User: The target is an alpha/beta hydrolase family protein from Tenacibaculum.

Target sequence: MKNNEKRKLIILSDLWGNKEIDWIYGYVSELRNKFEIVFYDVRELASIDTSKEEEESIHKEFLSGGIERAIERLKLEELTKDSILLGFSIGGTIGWKYAIETGLVAKLICISSTRLRYEKVKPSCEIDLYFGNKDTYAPDEKWFEELAINKITLEGGHTIYKKESFSKFISFQLLQ

Starting nanobody, numbered sequentially: EVQLVESGGGLVQAGGSLRLSCVASGITSSRNRLAWYRQPPGNERDWVATIYLGTTEYADSVKGRFTVSRDNAKNTLYLQMNSLEPEDTATYYCWDNHALIWGQGTLVTVSS

A model of the two together, with the target as the first chain:
Amino acid sequence: MKNNEKRKLIILSDLWGNKEIDWIYGYVSELRNKFEIVFYDVRELASIDTSKEEEESIHKEFLSGGIERAIERLKLEELTKDSILLGFSIGGTIGWKYAIETGLVAKLICISSTRLRYEKVKPSCEIDLYFGNKDTYAPDEKWFEELAINKITLEGGHTIYKKESFSKFISFQLLQ
Amino acid sequence: EVQLVESGGGLVQAGGSLRLSCVASGITSSRNRLAWYRQPPGNERDWVATIYLGTTEYADSVKGRFTVSRDNAKNTLYLQMNSLEPEDTATYYCWDNHALIWGQGTLVTVSS
């Protein structure tokens, strides 16, 4: 029956994980009737102390092995084929690499994801990349052209994904 | 729609035992990270225990007294609470960290 056939939507947090996460419900409340939602706090995947409160300290832990630990943990914990993956900031970066390494993702949606400009290979799945037009961490146009990836640019900065209007827009796209 | 419903709360004497249940309705995964939290009267919600992929973790205040377990066939999470103290008095909440869903809570009162 249709209820047992809901496609999984994997959601990977930004570097704050589960802290002050109310903005996530702009996505989840719209999508949970169509998708089986599976949220991952990327700090927990990376074994980073979730009591940390300083962004720079958390970011340094991701750069010093945390990203790799999160990818490896996600590969062990998330085994569903043909999933959709929605990742925010560093969560999109983790999702990108997970999608490449496993081949399990049918569609990858990365929003405001950092460090993608260092990637030379893309996942083989459908990819949508979203950036605010004021987000200075977005890869340059040449990177998108070389990898043949659609970029969707909207008015806003790095944290555009926390805005209700944006979460409704993304949700509408996924419900089509 | 996933819903979590707790039951098994009530009044119990100090030193007693109680088992809480949390039944998931709707589509859930046996791989989801599930937890118990509790909110003492007038206080913030505190983490109690987590179960994920066969691994359990406990807050220091309940180690050795509380046991979290799950029955995947019944989509049910349990919290066995032994050697209860008045300080364990709280509303106990079930949490599915992957689905981002809280239960409505069940009140446990431990009298001296």
């Amino acid at each position: 029956m249709k209820n047992n056939e809901k496609r999984k939507l994997i959601i990977l947090s930004d570097l704050w994980g589960n802290k002050e996460i109310d903005w996530i419900y702009g996505y989840v409340s719209e999508l949970r009737n169509k998708f089986e939602i599976v949220f991952y706090d990327v700090r927990e995947l990376a074994s980073i102390d979730t009591s940390k409160e300083e962004e720079e300290s958390i970011h340094k832990e991701f750069l010093s092995g945390g990203i790799e630990r999160a990818i490896e943990r996600l590969k062990l914990e998330e085994l569903t084929k043909d999933s959709i993956l929605l990742g925010f900031s560093i969560g999109g970066t983790i999702g990108w690499k997970y999608a490449i390494e496993t081949g399990l993702v049918a569609k990858l949606i990365c929003i405001s994801s950092t460090r993608l400009r260092y990637e030379k290979v893309k996942p083989s799945c459908e990819i949508d990349l979203y950036f605010g037009n004021k987000d200075t961490y977005a890869p340059d146009e040449k990177w998108f052209e070389e990898l043949a990836i659609n970029k969707i640019t909207l008015e806003g900065g790095h944290t555009i994904y926390k805005k209700e209007s944006f979460s409704k827009f993304i949700s509408f796209q996924l419900l089509q | 729609e996933v819903q979590l419903v707790e039951s098994g709360g009530g009044l119990v004497q100090a030193g007693g035992s109680l088992r809480l249940s949390c039944v998931a309705s709707g589509i859930t995964s046996s791989r989801n990270r599930l937890a118990w939290y509790r909110q003492p009267p007038g206080n913030e919600r505190d983490w109690v225990a987590t179960i994920y992929l066969g691994t359990t973790e406990y807050a220091d205040s309940v180690k050795g007294r509380f046991t979290v377990s799950r029955d995947n066939a019944k989509n049910t999470l349990y919290l066995q609470m032994n050697s209860l103290e008045p300080e364990d008095t709280a509303t106990y909440y079930c949490w599915d960290n992957h689905a981002l869903i809280w239960g409505q809570g069940t009140l446990v009162t431990v009298s001296s």

Reply: Every structure and binding effect described here is a computed prediction, not a measurement.

User: The binder's Asn97, in CDR3, only grazes target Asn18, Phe39 and Glu44. Is the Asn97Gly variant a stronger binder than the starting design?

Reply: Yes, it is predicted to be stronger, and it becomes the best design so far. Gly97 just brushes target Phe39. Binder Arg31 gains a salt bridge to target Glu77, and binder Trp95 a hydrogen bond to target Tyr25, while binder Tyr52 leaves that glutamate and binder Leu100 loses its backbone bond to that tyrosine. Removing the side chain may let the loop settle more comfortably.

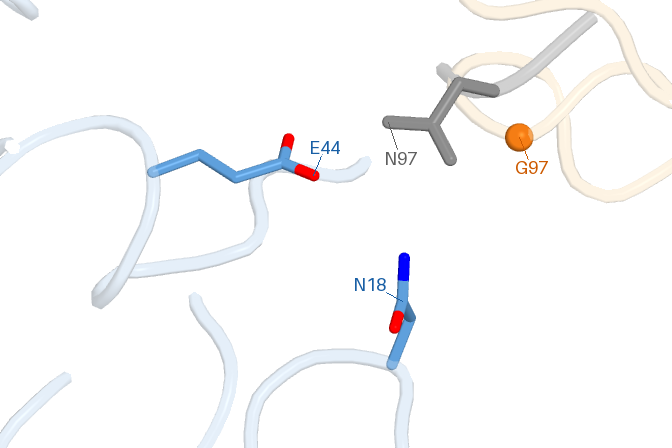
Asn97Gly, with the old side chain in gray, the new residue in orange, and target Asn18 and Glu44 in blue. Throughout, dashed lines are the polar contacts of just the one model drawn; the text follows the consensus of the predictions, so the two can differ.

User: Binder Leu100, also in CDR3, rests against target Ile24, Tyr25, Val28 and Phe39, with a backbone hydrogen bond to target Arg32. Is Leu100Gln harmful or helpful to the complex?

Reply: Very harmful, by prediction, so leucine stays. No reliable binding arrangement emerges. A polar amide probably suits this hydrophobic patch poorly.

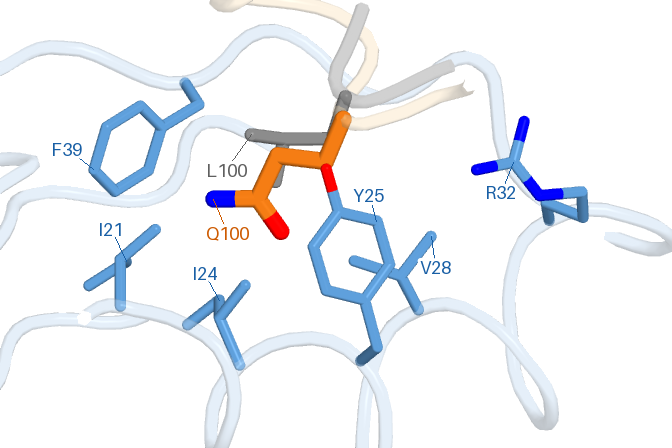
Leu100Gln overlaid on the earlier design's pose, with target Ile24, Tyr25, Val28 and Phe39.

User: With Leu100Lys, at the same patch, does the binder become less sticky toward the target?

Reply: Yes, it is expected to be far less sticky, and the variant is dropped. Its placement is uncertain, but burying a charge among nonpolar side chains is likely costly.

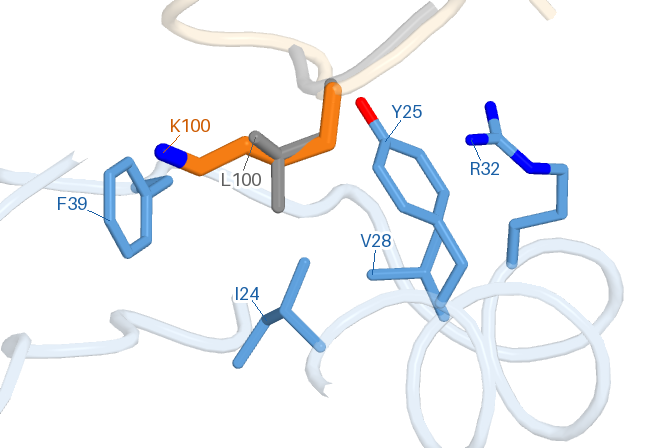
Leu100Lys overlaid on the earlier design's pose, with target Tyr25, Val28, Arg32 and Phe39.

User: Binder Gly97 has only a glancing contact with target Phe39. Assuming the Gly97Tyr variant were built, would it beat the best design so far?

Reply: Probably not; it is predicted to fall far short, so glycine remains. The binder finds no convincing position on the target, perhaps because the loop has no room here for a ring.

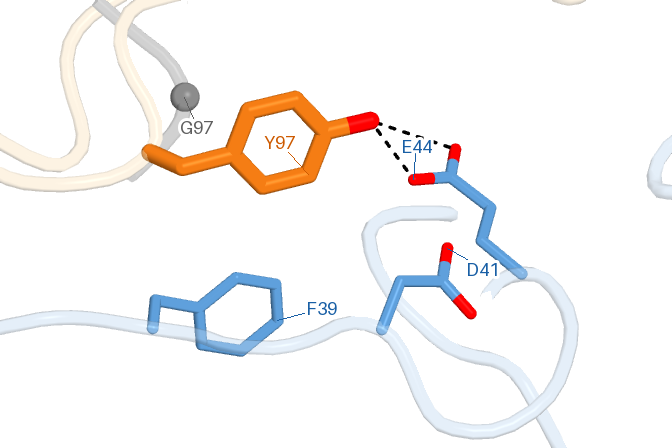
Gly97Tyr with target Phe39, Asp41 and Glu44.

User: Leu100Asp replaces the binder leucine lying against target Ile24, Tyr25, Val28 and Phe39. How well does the nanobody bind afterward?

Reply: Much less well, according to the prediction, and leucine is retained. There is no dependable pose to inspect, but a carboxylate would presumably shed water here for little return.

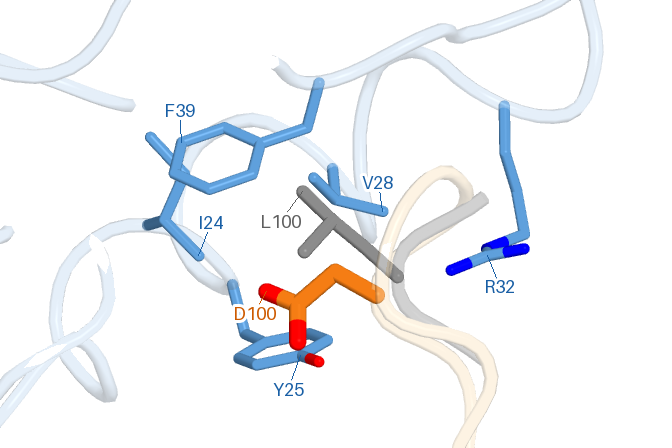
Leu100Asp overlaid on the earlier design's pose, with target Ile24, Tyr25, Val28 and Phe39.

User: Binder Ala99, in CDR3, scarcely reaches target Arg32 and Ile37. How would you describe the impact of Ala99Tyr on binding?

Reply: Positive in the prediction, and the substitution is carried forward. Tyr99 lies against target Val38 and makes a backbone hydrogen bond to target Arg32. Binder His98 adds a hydrogen bond to the backbone of target Phe39, and binder Leu100 regains its backbone bond to target Tyr25. The ring probably covers surface that alanine cannot, steadying its neighbors.

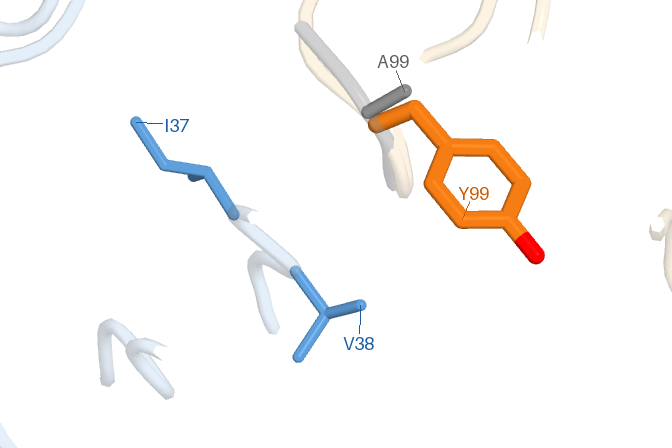
Ala99Tyr with target Ile37 and Val38.

User: Binder Leu100 now has backbone bonds to target Tyr25 and Arg32 alongside its hydrophobic contacts. Is the Leu100Trp variant a stronger binder than the best design so far?

Reply: No, it is computed to be much weaker and is set aside. Trp100 keeps the hydrophobic contacts and reaches target Ile21, but both its backbone and binder Trp95 lose their hydrogen bonds to target Tyr25. The indole may be too bulky to fit without disturbing the loop.

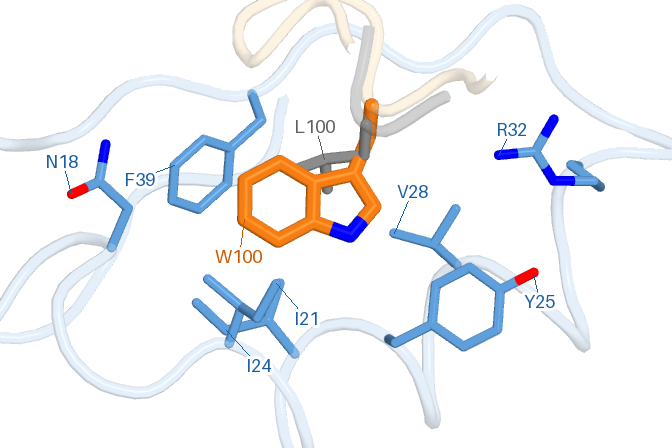
Leu100Trp with target Ile21, Ile24, Tyr25, Val28 and Phe39.

User: Is Leu100Ile, which puts leucine's isomer on that same patch, harmful or helpful?

Reply: Harmful, as modelled, though less so than the earlier replacements, and leucine stays. Ile100 loses the contact with target Ile24 and the backbone bond to target Tyr25. Isoleucine branches nearer the backbone, so shape seems to matter as well as hydrophobicity.

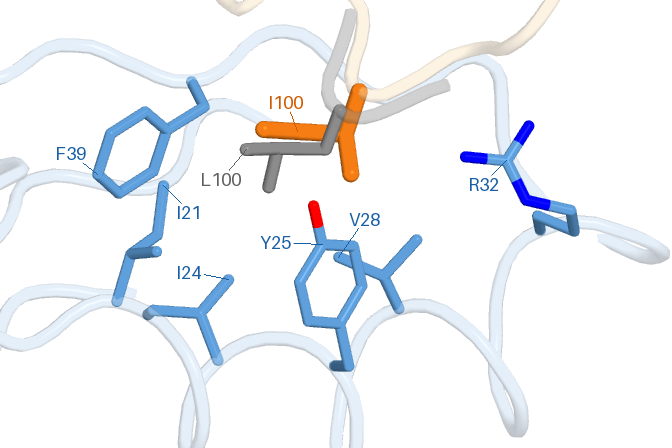
Leu100Ile with target Ile24, Tyr25, Val28 and Phe39.

User: Binder Arg33, in CDR1, forms a salt bridge with target Glu44. Does Arg33His make the binder less sticky?

Reply: Yes, predicted binding drops sharply, so arginine is kept. His33 instead touches and hydrogen-bonds to target Asn18, and binder Arg31 loses its salt bridge to target Glu77. New contacts from binder Tyr52 and Leu53 to target Asp41 and Glu44, respectively, apparently cannot replace the lost charge pairs.

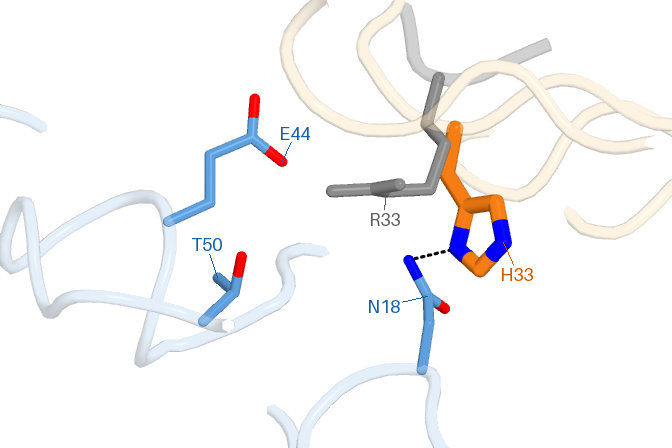
Arg33His with target Asn18, Glu44 and Thr50.

User: Binder Tyr52, in CDR2, leans on target Glu44. If built, would Tyr52Lys beat the best design so far?

Reply: Probably not; it is expected to fall short, and tyrosine remains. Lys52 forms no salt bridge with that glutamate and merely skims target Thr50, while binder Arg31 loses its pairing with target Glu77. The ring's packing seems more useful here than an added charge.

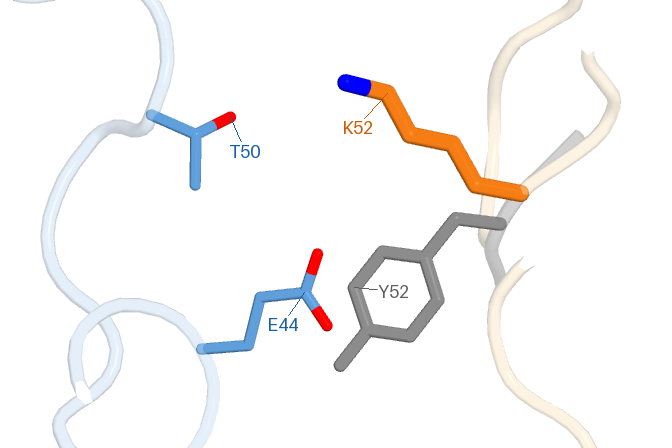
Tyr52Lys with target Glu44 and Thr50.

User: Binder His98, in CDR3, sits against target Val38 and Tyr40 and hydrogen-bonds to the backbone of target Phe39. After His98Asn, how well does the nanobody bind?

Reply: Less well than before, by prediction, so the variant is not kept. Asn98 preserves the bonds to target Phe39 but loses the packing on either side, and binder Leu100 loses its backbone bond to target Tyr25. Asparagine is probably too small to cover this strand.

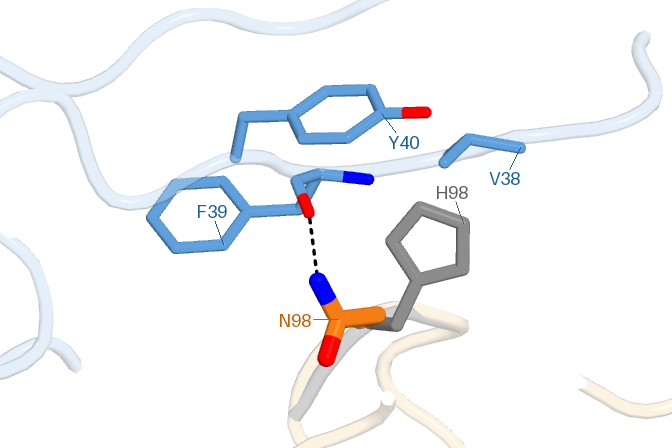
His98Asn with target Val38, Phe39 and Tyr40.

User: Gly97Asn restores the binder's original residue where glycine brushes target Phe39. How would you describe its impact?

Reply: Strongly negative in the prediction, so glycine stays. Asn97 hydrogen-bonds to target Asn18, but binder Leu100 loses its packing and backbone bond with target Tyr25, and binder Trp95 trades its hydrogen bond to that tyrosine for packing. A side chain here plausibly shifts the loop out of its preferred fit.

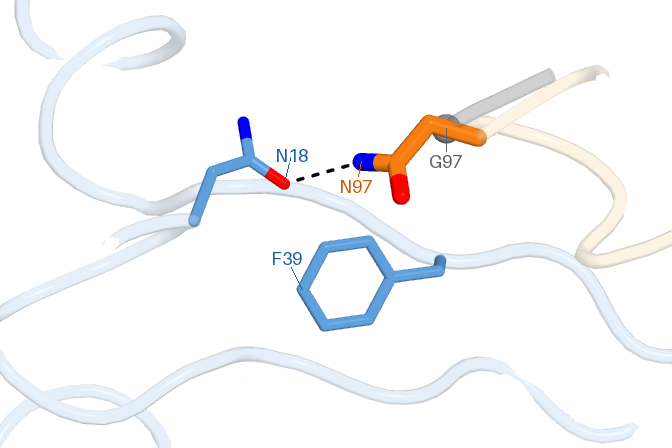
Gly97Asn with target Asn18 and Phe39.

User: His98Arg replaces the binder histidine lying along target Val38, Phe39 and Tyr40. Is this variant stronger than the best design so far?

Reply: Yes, it is predicted to be stronger and is carried forward. Arg98 keeps the packing and hydrogen bonds and adds a salt bridge to target Glu77, while binder Arg31 comes to rest against target Arg73. Arginine's length likely lets it cover the strand and still reach the acid.

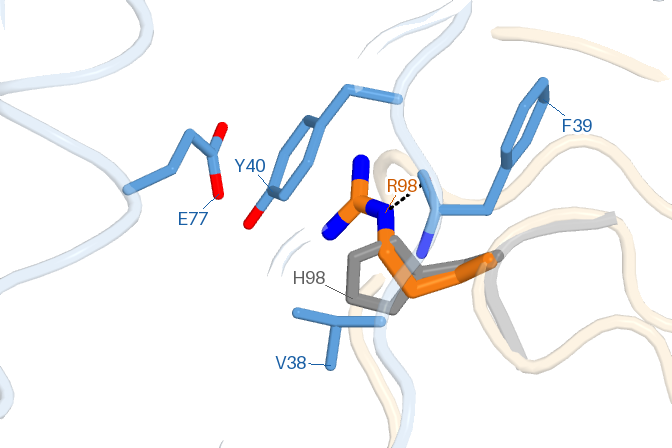
His98Arg with target Val38, Phe39, Tyr40 and Glu77.

User: Is Tyr52Pro, which removes the binder's aromatic ring beside target Glu44, harmful or helpful?

Reply: Very harmful, as computed, so tyrosine is retained. Pro52 makes no lasting contact with the target, and binder Tyr99 slips off target Val38. Besides losing the packing, proline may distort CDR2.

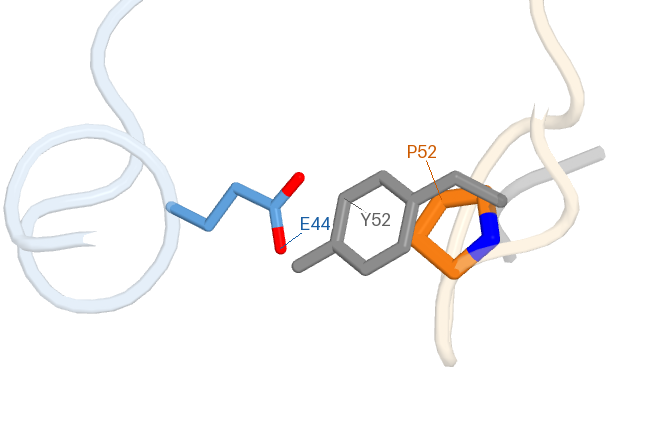
Tyr52Pro with target Glu44.

User: Binder Trp95, in CDR3, hydrogen-bonds to target Tyr25. With Trp95Tyr, does the binder become less sticky?

Reply: Yes, it is modelled as less sticky, and tryptophan stays. Tyr95 keeps the hydrogen bond, yet binder Leu100 loses its packing against target Tyr25 and Val28. The larger ring may help position that leucine, though the contacts do not show how.

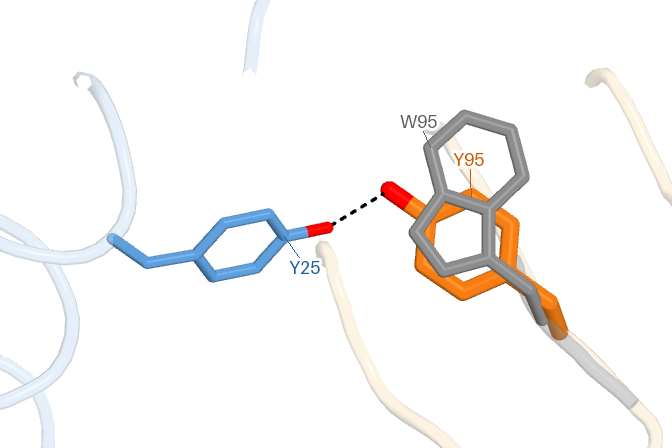
Trp95Tyr with target Tyr25.

User: Which design is best overall, and what does this target want from a binder?

Reply: The best is Asn97Gly/His98Arg/Ala99Tyr, predicted to bind far better than the start, with a confidently modelled interface.

Its sequence: EVQLVESGGGLVQAGGSLRLSCVASGITSSRNRLAWYRQPPGNERDWVATIYLGTTEYADSVKGRFTVSRDNAKNTLYLQMNSLEPEDTATYYCWDGRYLIWGQGTLVTVSS

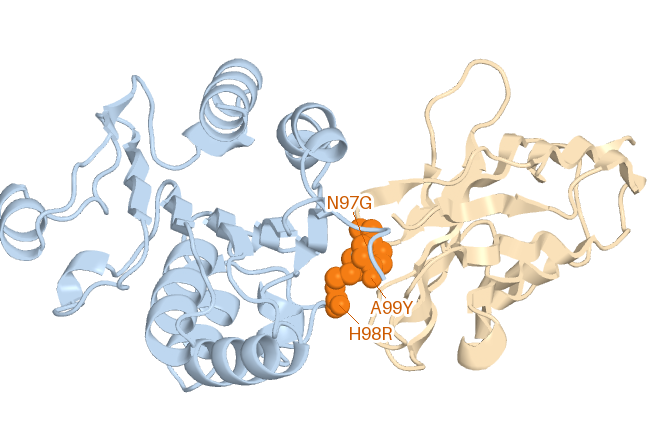
The whole final complex, with the target in pale blue, the binder in pale orange and the side chains that differ from the start as orange spheres.

The predictions favor an interface carried mainly by the binder's CDR3. They prefer leucine at position 100, against target Ile24, Tyr25, Val28 and Phe39; a long, positive side chain at 98, covering the target strand and reaching its Glu77; and tyrosine at 99, over target Val38. Glycine at 97 and tryptophan at 95 appear to help seat the loop. Elsewhere, they favor binder Arg33 and Tyr52 on target Glu44, with binder Arg31 paired to target Glu77 despite the nearby positive charge of target Arg73.

On the binder, they disfavor polar, charged, oversized or differently branched residues at 100, asparagine or tyrosine at 97, smaller side chains at 95 and 98, and giving up the charge at 33 or the aromatic ring at 52.